The target was the chemotaxis protein CheW from Chungangia koreensis.

Target sequence: MGEEVTMKIVVFQLKGKNYGVELQYIRSIEKVREIRELPQTPVFFRGIINMRGEIISIIDLAEYFNLGKISFSEENFVIITQHDDLVVGLMVDVATDVLDIDSSLINETPSIITEKYIEGILNLEDKMIVMLNLPAILERDEIMKAKDLSELAN

Starting minibinder sequence: MLREKSEELVRKKYEIVEKNPELLNSIEFKIVVHGIGALENMLKNGASDDKLRKQLRFIIRIIEDYYDDFDPEEKKAANELKEIAERILQ

Co-folded model of the target and the binder:
Amino acid sequence: MGEEVTMKIVVFQLKGKNYGVELQYIRSIEKVREIRELPQTPVFFRGIINMRGEIISIIDLAEYFNLGKISFSEENFVIITQHDDLVVGLMVDVATDVLDIDSSLINETPSIITEKYIEGILNLEDKMIVMLNLPAILERDEIMKAKDLSELAN
Amino acid sequence: MLREKSEELVRKKYEIVEKNPELLNSIEFKIVVHGIGALENMLKNGASDDKLRKQLRFIIRIIEDYYDDFDPEEKKAANELKEIAERILQ
């Protein structure tokens, strides 16, 4: 039978490079016309949106990775992520469909050497995808602080 | 022999990052470090020569794919690491 090494990921782009997050952490991909900016927040904190009464913090993921700010456009997409009670929107350049991958192909590195939020690198014949450990991102102090600020502003 | 040479690349990566921690400010160079970290793990786990060669080629590919996005200090470091990896594969 097919082995249980396959996993589903959402692929997105930041500055022309591919990144992936496991589908289990993705609530939805939303087209967002307005993000309400908040004063005195970190540069990666883009603001908040109101989704059916739920206030969601929006993180500019390219800025968080020190790749430069994502340009505002008419077709901004936000990947709404969730892990346990942590809900955060990740603003990205391009979001694509779900991809089935063989998780055994992920080139992993022990976390004591580098950042925990990079799970590994998936080397496909036609592309390279940097796999992100979403829980590790959402649990970082600066992300938690930004989320706390957005809750106070509600 | 291949293993000893591969350990040189790992040591050089540690040396470079220790001397210039700012190389890890953006995710792009961290991806290079991840590739070499996987090589280190393979060495510790007794990976075959074939697997080590594949990883060395992958490290070179990472560097080449990101090269135009690196700042000058990152390019300098990446060139040093790439040159070692290429020499190992000769």

All structures and effects on binding described here were computed predictions, not laboratory measurements.

## Variant 1: I31L+R61W

The predicted effect of I31L+R61W was to weaken binding greatly. In the starting binder, I31 on helix 3 lay against target I121 and V130, while R61 on helix 4 touched target M128 and hydrogen-bonded to N123 and the L124 backbone. The variant could not be placed reliably on CheW, so its contacts offered no explanation. The starting design remained the current lead.

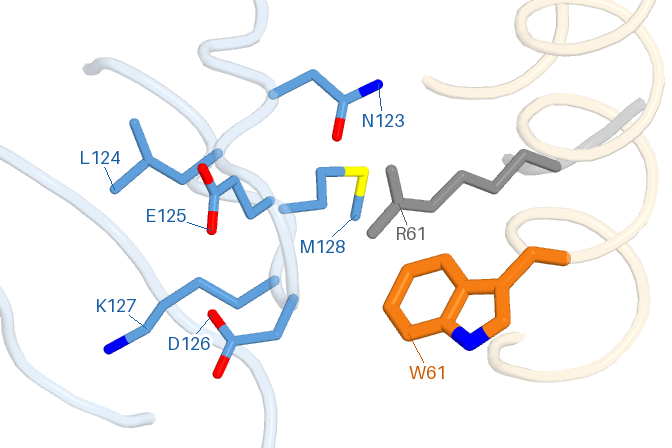
R61W near target N123, L124 and M128, with the old side chain gray, the new one orange and target residues blue. These views use one predicted model apiece and draw its polar contacts as dashes; the text goes by what most predictions agree on, which may be fewer bonds.

## Variant 2: R61W+D65E

Given R61W+D65E, predicted binding dropped steeply. Besides replacing the arginine, this pair lengthened D65 on helix 4, which had made a backbone hydrogen bond with target K17. Again no dependable complex emerged, and neither variant had tested the tryptophan alone.

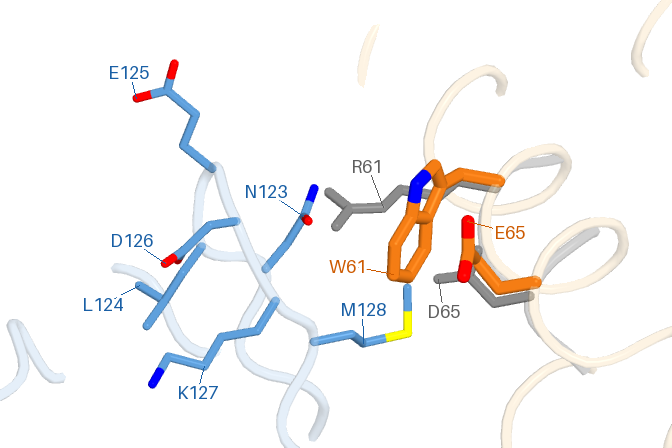
R61W+D65E laid onto the earlier design's pose, near target N123, E125 and M128.

## Variant 3: I62V+D69E

I62V+D69E made modelled binding much weaker. On helix 4, I62 had rested on target M128, and D69 had formed a salt bridge with target K17. Both mutations preserved chemical character while altering length, yet the binder's position became uncertain, leaving the cause unresolved.

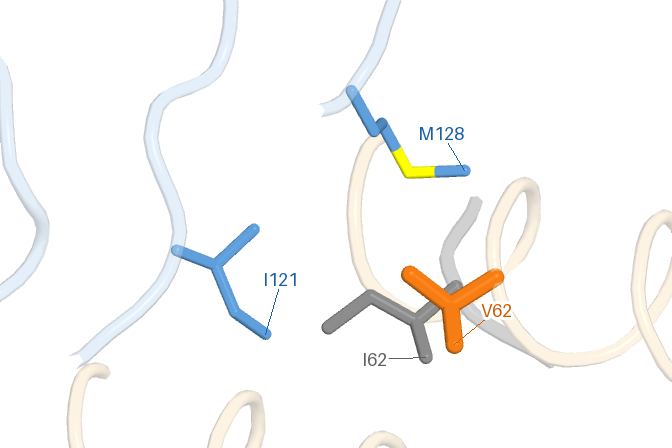
I62V beside target I121 and M128.

## Variant 4: F58D+Y66F

The F58D+Y66F variant was predicted to engage CheW far less strongly than the current lead. The F58 ring on helix 4 had covered target N107, I121, N123 and M128, whereas aspartate made only a hydrogen bond to N123, and binder R61 lost its own bond to that residue. Binder F66 touched target K17 as the tyrosine had. Uncovering a partly hydrophobic patch therefore seemed the likelier cause, although the mutations were not separated.

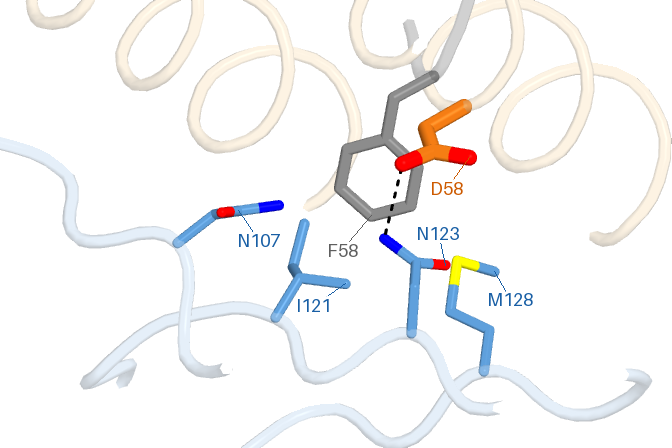
F58D among target N107, I121, N123 and M128.

## Variant 5: Y14F+H34V

With Y14F+H34V in place, modelled engagement was far worse than with the current lead. H34 on helix 3 had hydrogen-bonded to target T109 and T114 and also contacted I118 and I121. Valine touched target T109, P110 and I121, but the hydrogen bonds disappeared. On helix 1, position 14 traded a glancing contact with target I113 for packing against I112, apparently too little to compensate.

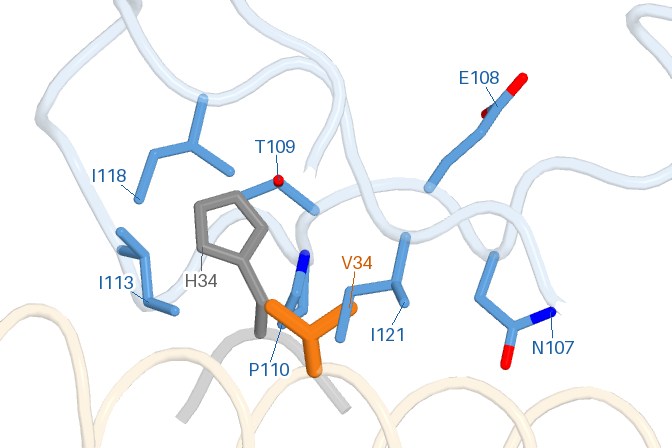
H34V near target T109, P110, I118 and I121.

## Variant 6: I27S+H34F

The computed effect of I27S+H34F was to weaken binding severely. I27 on helix 3 had nestled among target F65, L67, Y117 and I118. Serine offers little to such a hydrophobic cluster, and phenylalanine lacks histidine's hydrogen-bonding nitrogens, but without a credible bound arrangement these explanations remained conjecture.

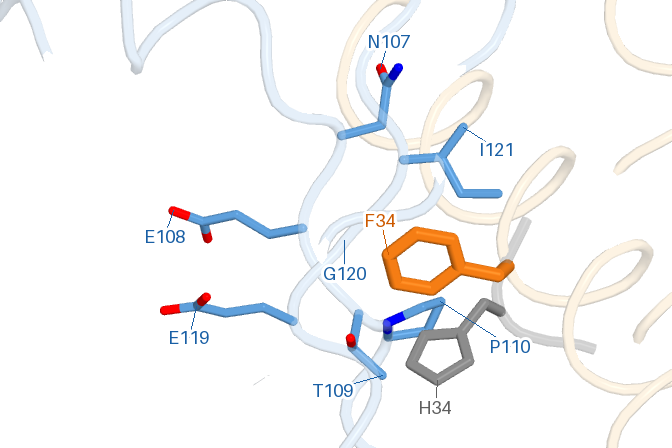
H34F near target T109, P110 and I121.

## Variant 7: F58Y+I62Y

Given F58Y+I62Y, predicted binding dropped. Y62 kept isoleucine's contact with target M128, reached I121 and hydrogen-bonded to N123. However, Y58 retained only target N123 from the phenylalanine's footprint, and binder R61 lost its hold on target N123 and M128. The larger side chains may have competed with their neighbours for the same surface.

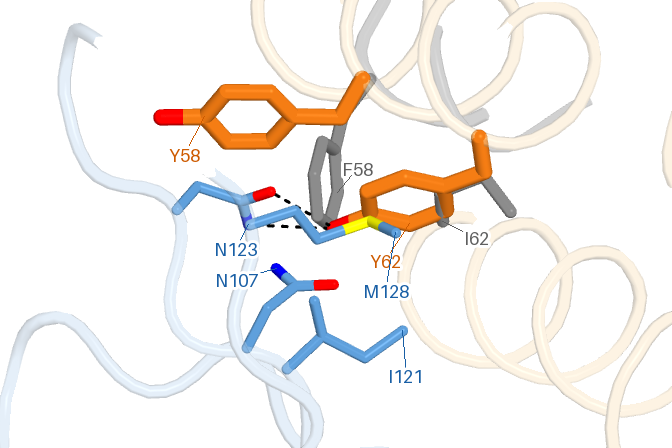
F58Y+I62Y facing target N107, I121, N123 and M128.

## Variant 8: I27V+K30L

I27V+K30L made computed binding much weaker. The shorter V27 still touched target F65 and Y117 but no longer reached L67 or I118. One helical turn away, L30 stayed against target E115 without lysine's salt bridge to it or hydrogen bond to Y117. Either the reduced packing or the lost charge pairing could have been responsible.

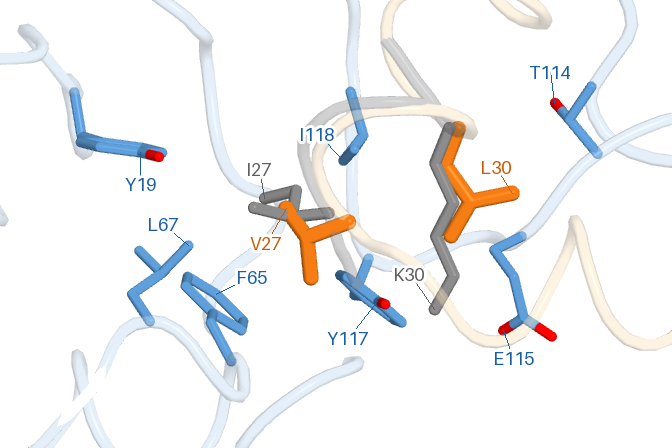
I27V+K30L near target F65, L67, E115 and Y117.

## Variant 9: F58Y+R61S

The F58Y+R61S variant was expected to engage CheW much less strongly than the current lead. Both original residues had contacted target N123 and M128. The mutations added a hydroxyl to one and greatly shortened the other, but no trustworthy placement showed which mattered.

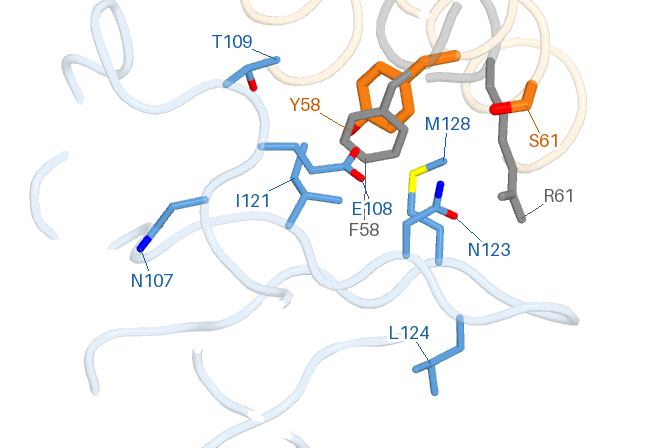
F58Y+R61S near target I121, N123 and M128.

## Variant 10: I27L+G37V

With I27L+G37V in place, predicted engagement fell far below that of the current lead. L27 kept target F65 and I118 and gained Y19, but lost L67 and Y117. Further along helix 3, G37 had only grazed target T109 and I113, whereas valine met P110. Binder H34 and A38 lost backbone hydrogen bonds with target T109, suggesting a disturbed fit against that loop.

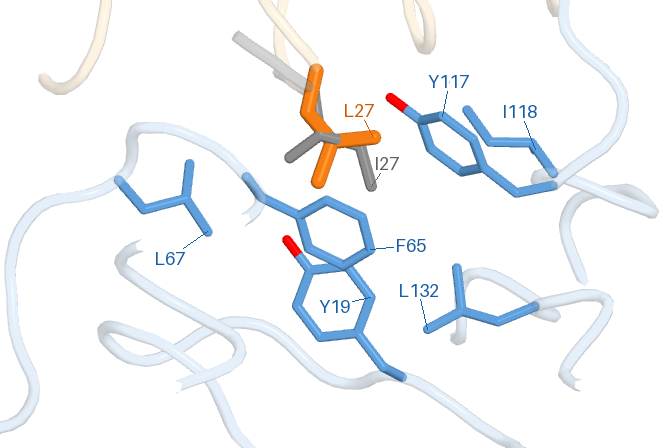
I27L among target Y19, F65, L67 and I118.

## Variant 11: H34K+I62A

The modelled effect of H34K+I62A was a large weakening of binding. A flexible cation replaced the ring lying against target T109 and I121, and alanine removed most of the side chain that had met target M128. The resulting complex was too uncertain to interpret.

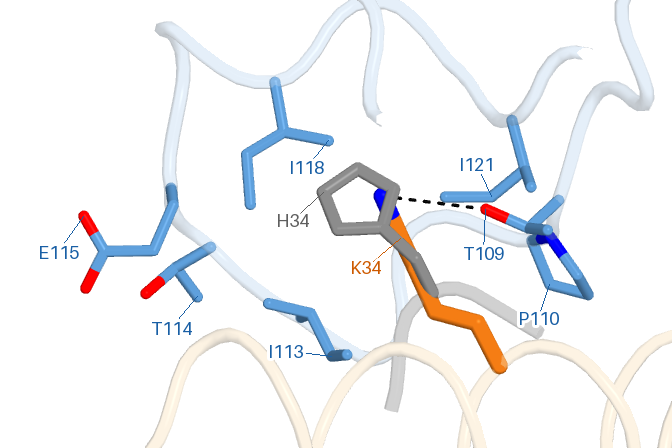
H34K near target T109, T114, I118 and I121.

## Variant 12: Q55E+F58Y

Given Q55E+F58Y, computed binding fell sharply. Q55 on helix 4 had hydrogen-bonded to target N107, which binder F58 also touched. No reliable new contacts were available to explain the loss, and the starting design was still the current lead.

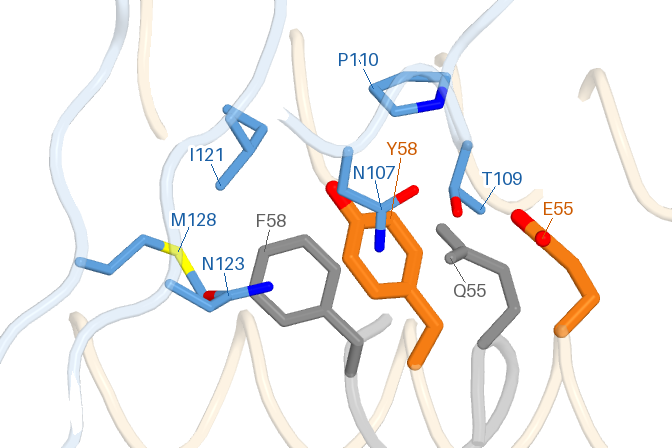
Q55E+F58Y near target N107, I121 and N123.

## Variant 13: R61W+Y66W

R61W+Y66W made predicted binding much stronger, and this variant became the current lead. W61 gave up arginine's hydrogen bonds and lay against target E125, K127 and M128, whose aliphatic portions can support a broad ring. W66, like the tyrosine, contacted target K17.

The binder also shifted, bringing its Y14, V17 and L24 onto target I112 while losing backbone hydrogen bonds with target N66 and T109. The added hydrophobic packing plausibly outweighed those losses. Since R61W had fared poorly alongside I31L or D65E, the gain could have come from Y66W or from the combination.

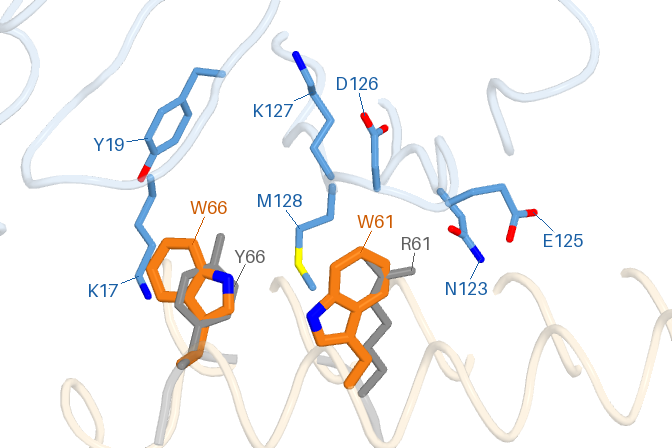
R61W+Y66W near target K17, E125, K127 and M128.

## Variant 14: H34F+I62V

The H34F+I62V variant was predicted to engage CheW far less strongly than the current lead, whose tryptophans it inherited. F34 kept histidine's contacts with target T109, P110, I113, I118 and I121 and added G120. V62 held target M128 but lost I121. Elsewhere on helix 4, K54 and W61 parted from target E125, and F58 from target L122. That helix seemed to have loosened, through either the smaller valine or the bulkier ring.

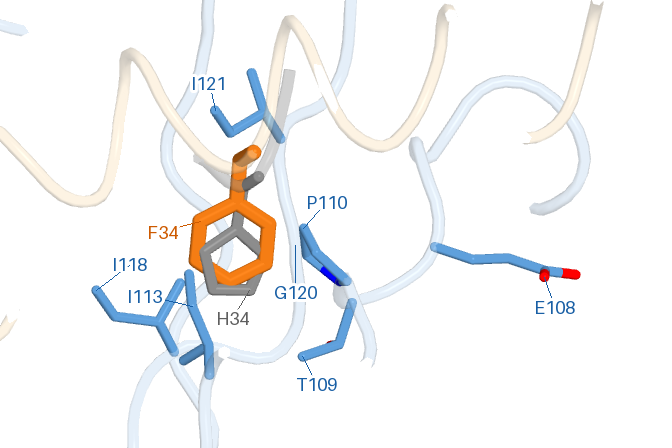
H34F among target T109, I113, G120 and I121.

## Variant 15: H34K+P72E

With H34K+P72E in place, expected engagement was much poorer than with the current lead. P72 on helix 5 had made no consistent target contact, whereas H34 occupied a largely nonpolar site likely to disfavor a charge. The variant had no well-defined binding position, however, and an effect of P72E could not be excluded.

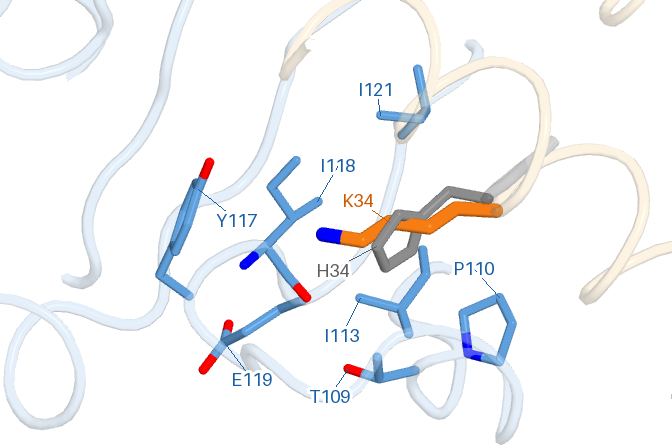
H34K laid onto the earlier design's pose, near target I113, I118 and I121.

## Variant 16: K13M+I27F

K13M+I27F made modelled binding stronger, and both mutations were kept. F27 retained target F65, L67 and I118 and exchanged Y117 for Y19, while binder K30 lost its hydrogen bond to target Y117. On helix 1, M13 only brushed target I112, where lysine had made no lasting contact. Unlike leucine earlier, phenylalanine reached target Y19 without releasing L67, suggesting a better-filled pocket, although its contribution was not isolated.

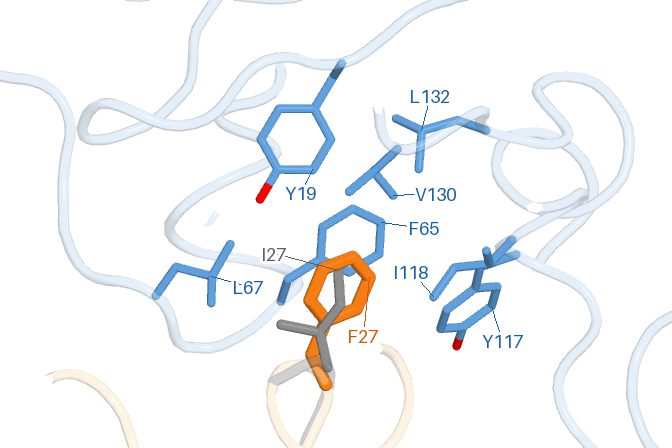
I27F among target Y19, F65, L67 and I118.

## The final design and its interface

The best design carried K13M+I27F+R61W+Y66W and was predicted to bind far more strongly than the starting binder.

Final sequence: MLREKSEELVRKMYEIVEKNPELLNSFEFKIVVHGIGALENMLKNGASDDKLRKQLRFIIWIIEDWYDDFDPEEKKAANELKEIAERILQ

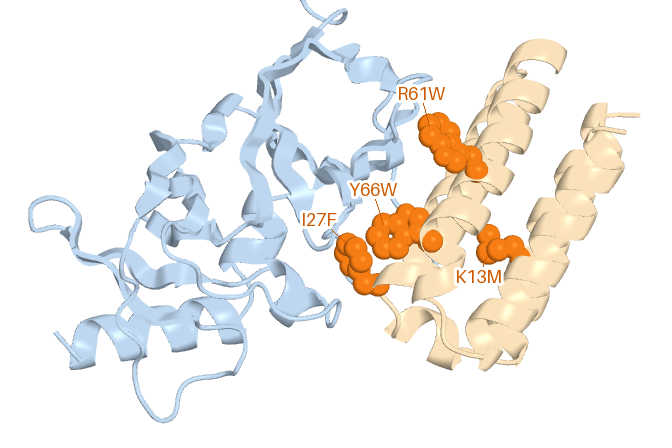
The final complex, with the target pale blue, the binder pale orange and the mutated side chains as orange spheres.

The predictions favored a broad hydrophobic face with charged edges. On binder helix 3, this meant an aromatic F27 between target Y19, F65, L67 and I118, an aliphatic I31 against target I121 and V130, and histidine at position 34 beside the target's T109 loop. On helix 4, F58 and I62 covered target I121 and M128, flanked by the paired tryptophans W61 and W66. Binder Y14, V17, L24 and V33 supplied nonpolar surface around target I112. Salt bridges joined binder K30 and K54 to target E115 and E125, respectively, and binder D65 and D69 to target K17.

The predictions disfavored variants that shortened binder I27 or I62, replaced H34 with valine, phenylalanine or lysine, or put aspartate or tyrosine at position 58. Because every mutation came with a partner, these preferences were inferences about combinations, and R61W showed how differently one mutation could fare when its partner changed.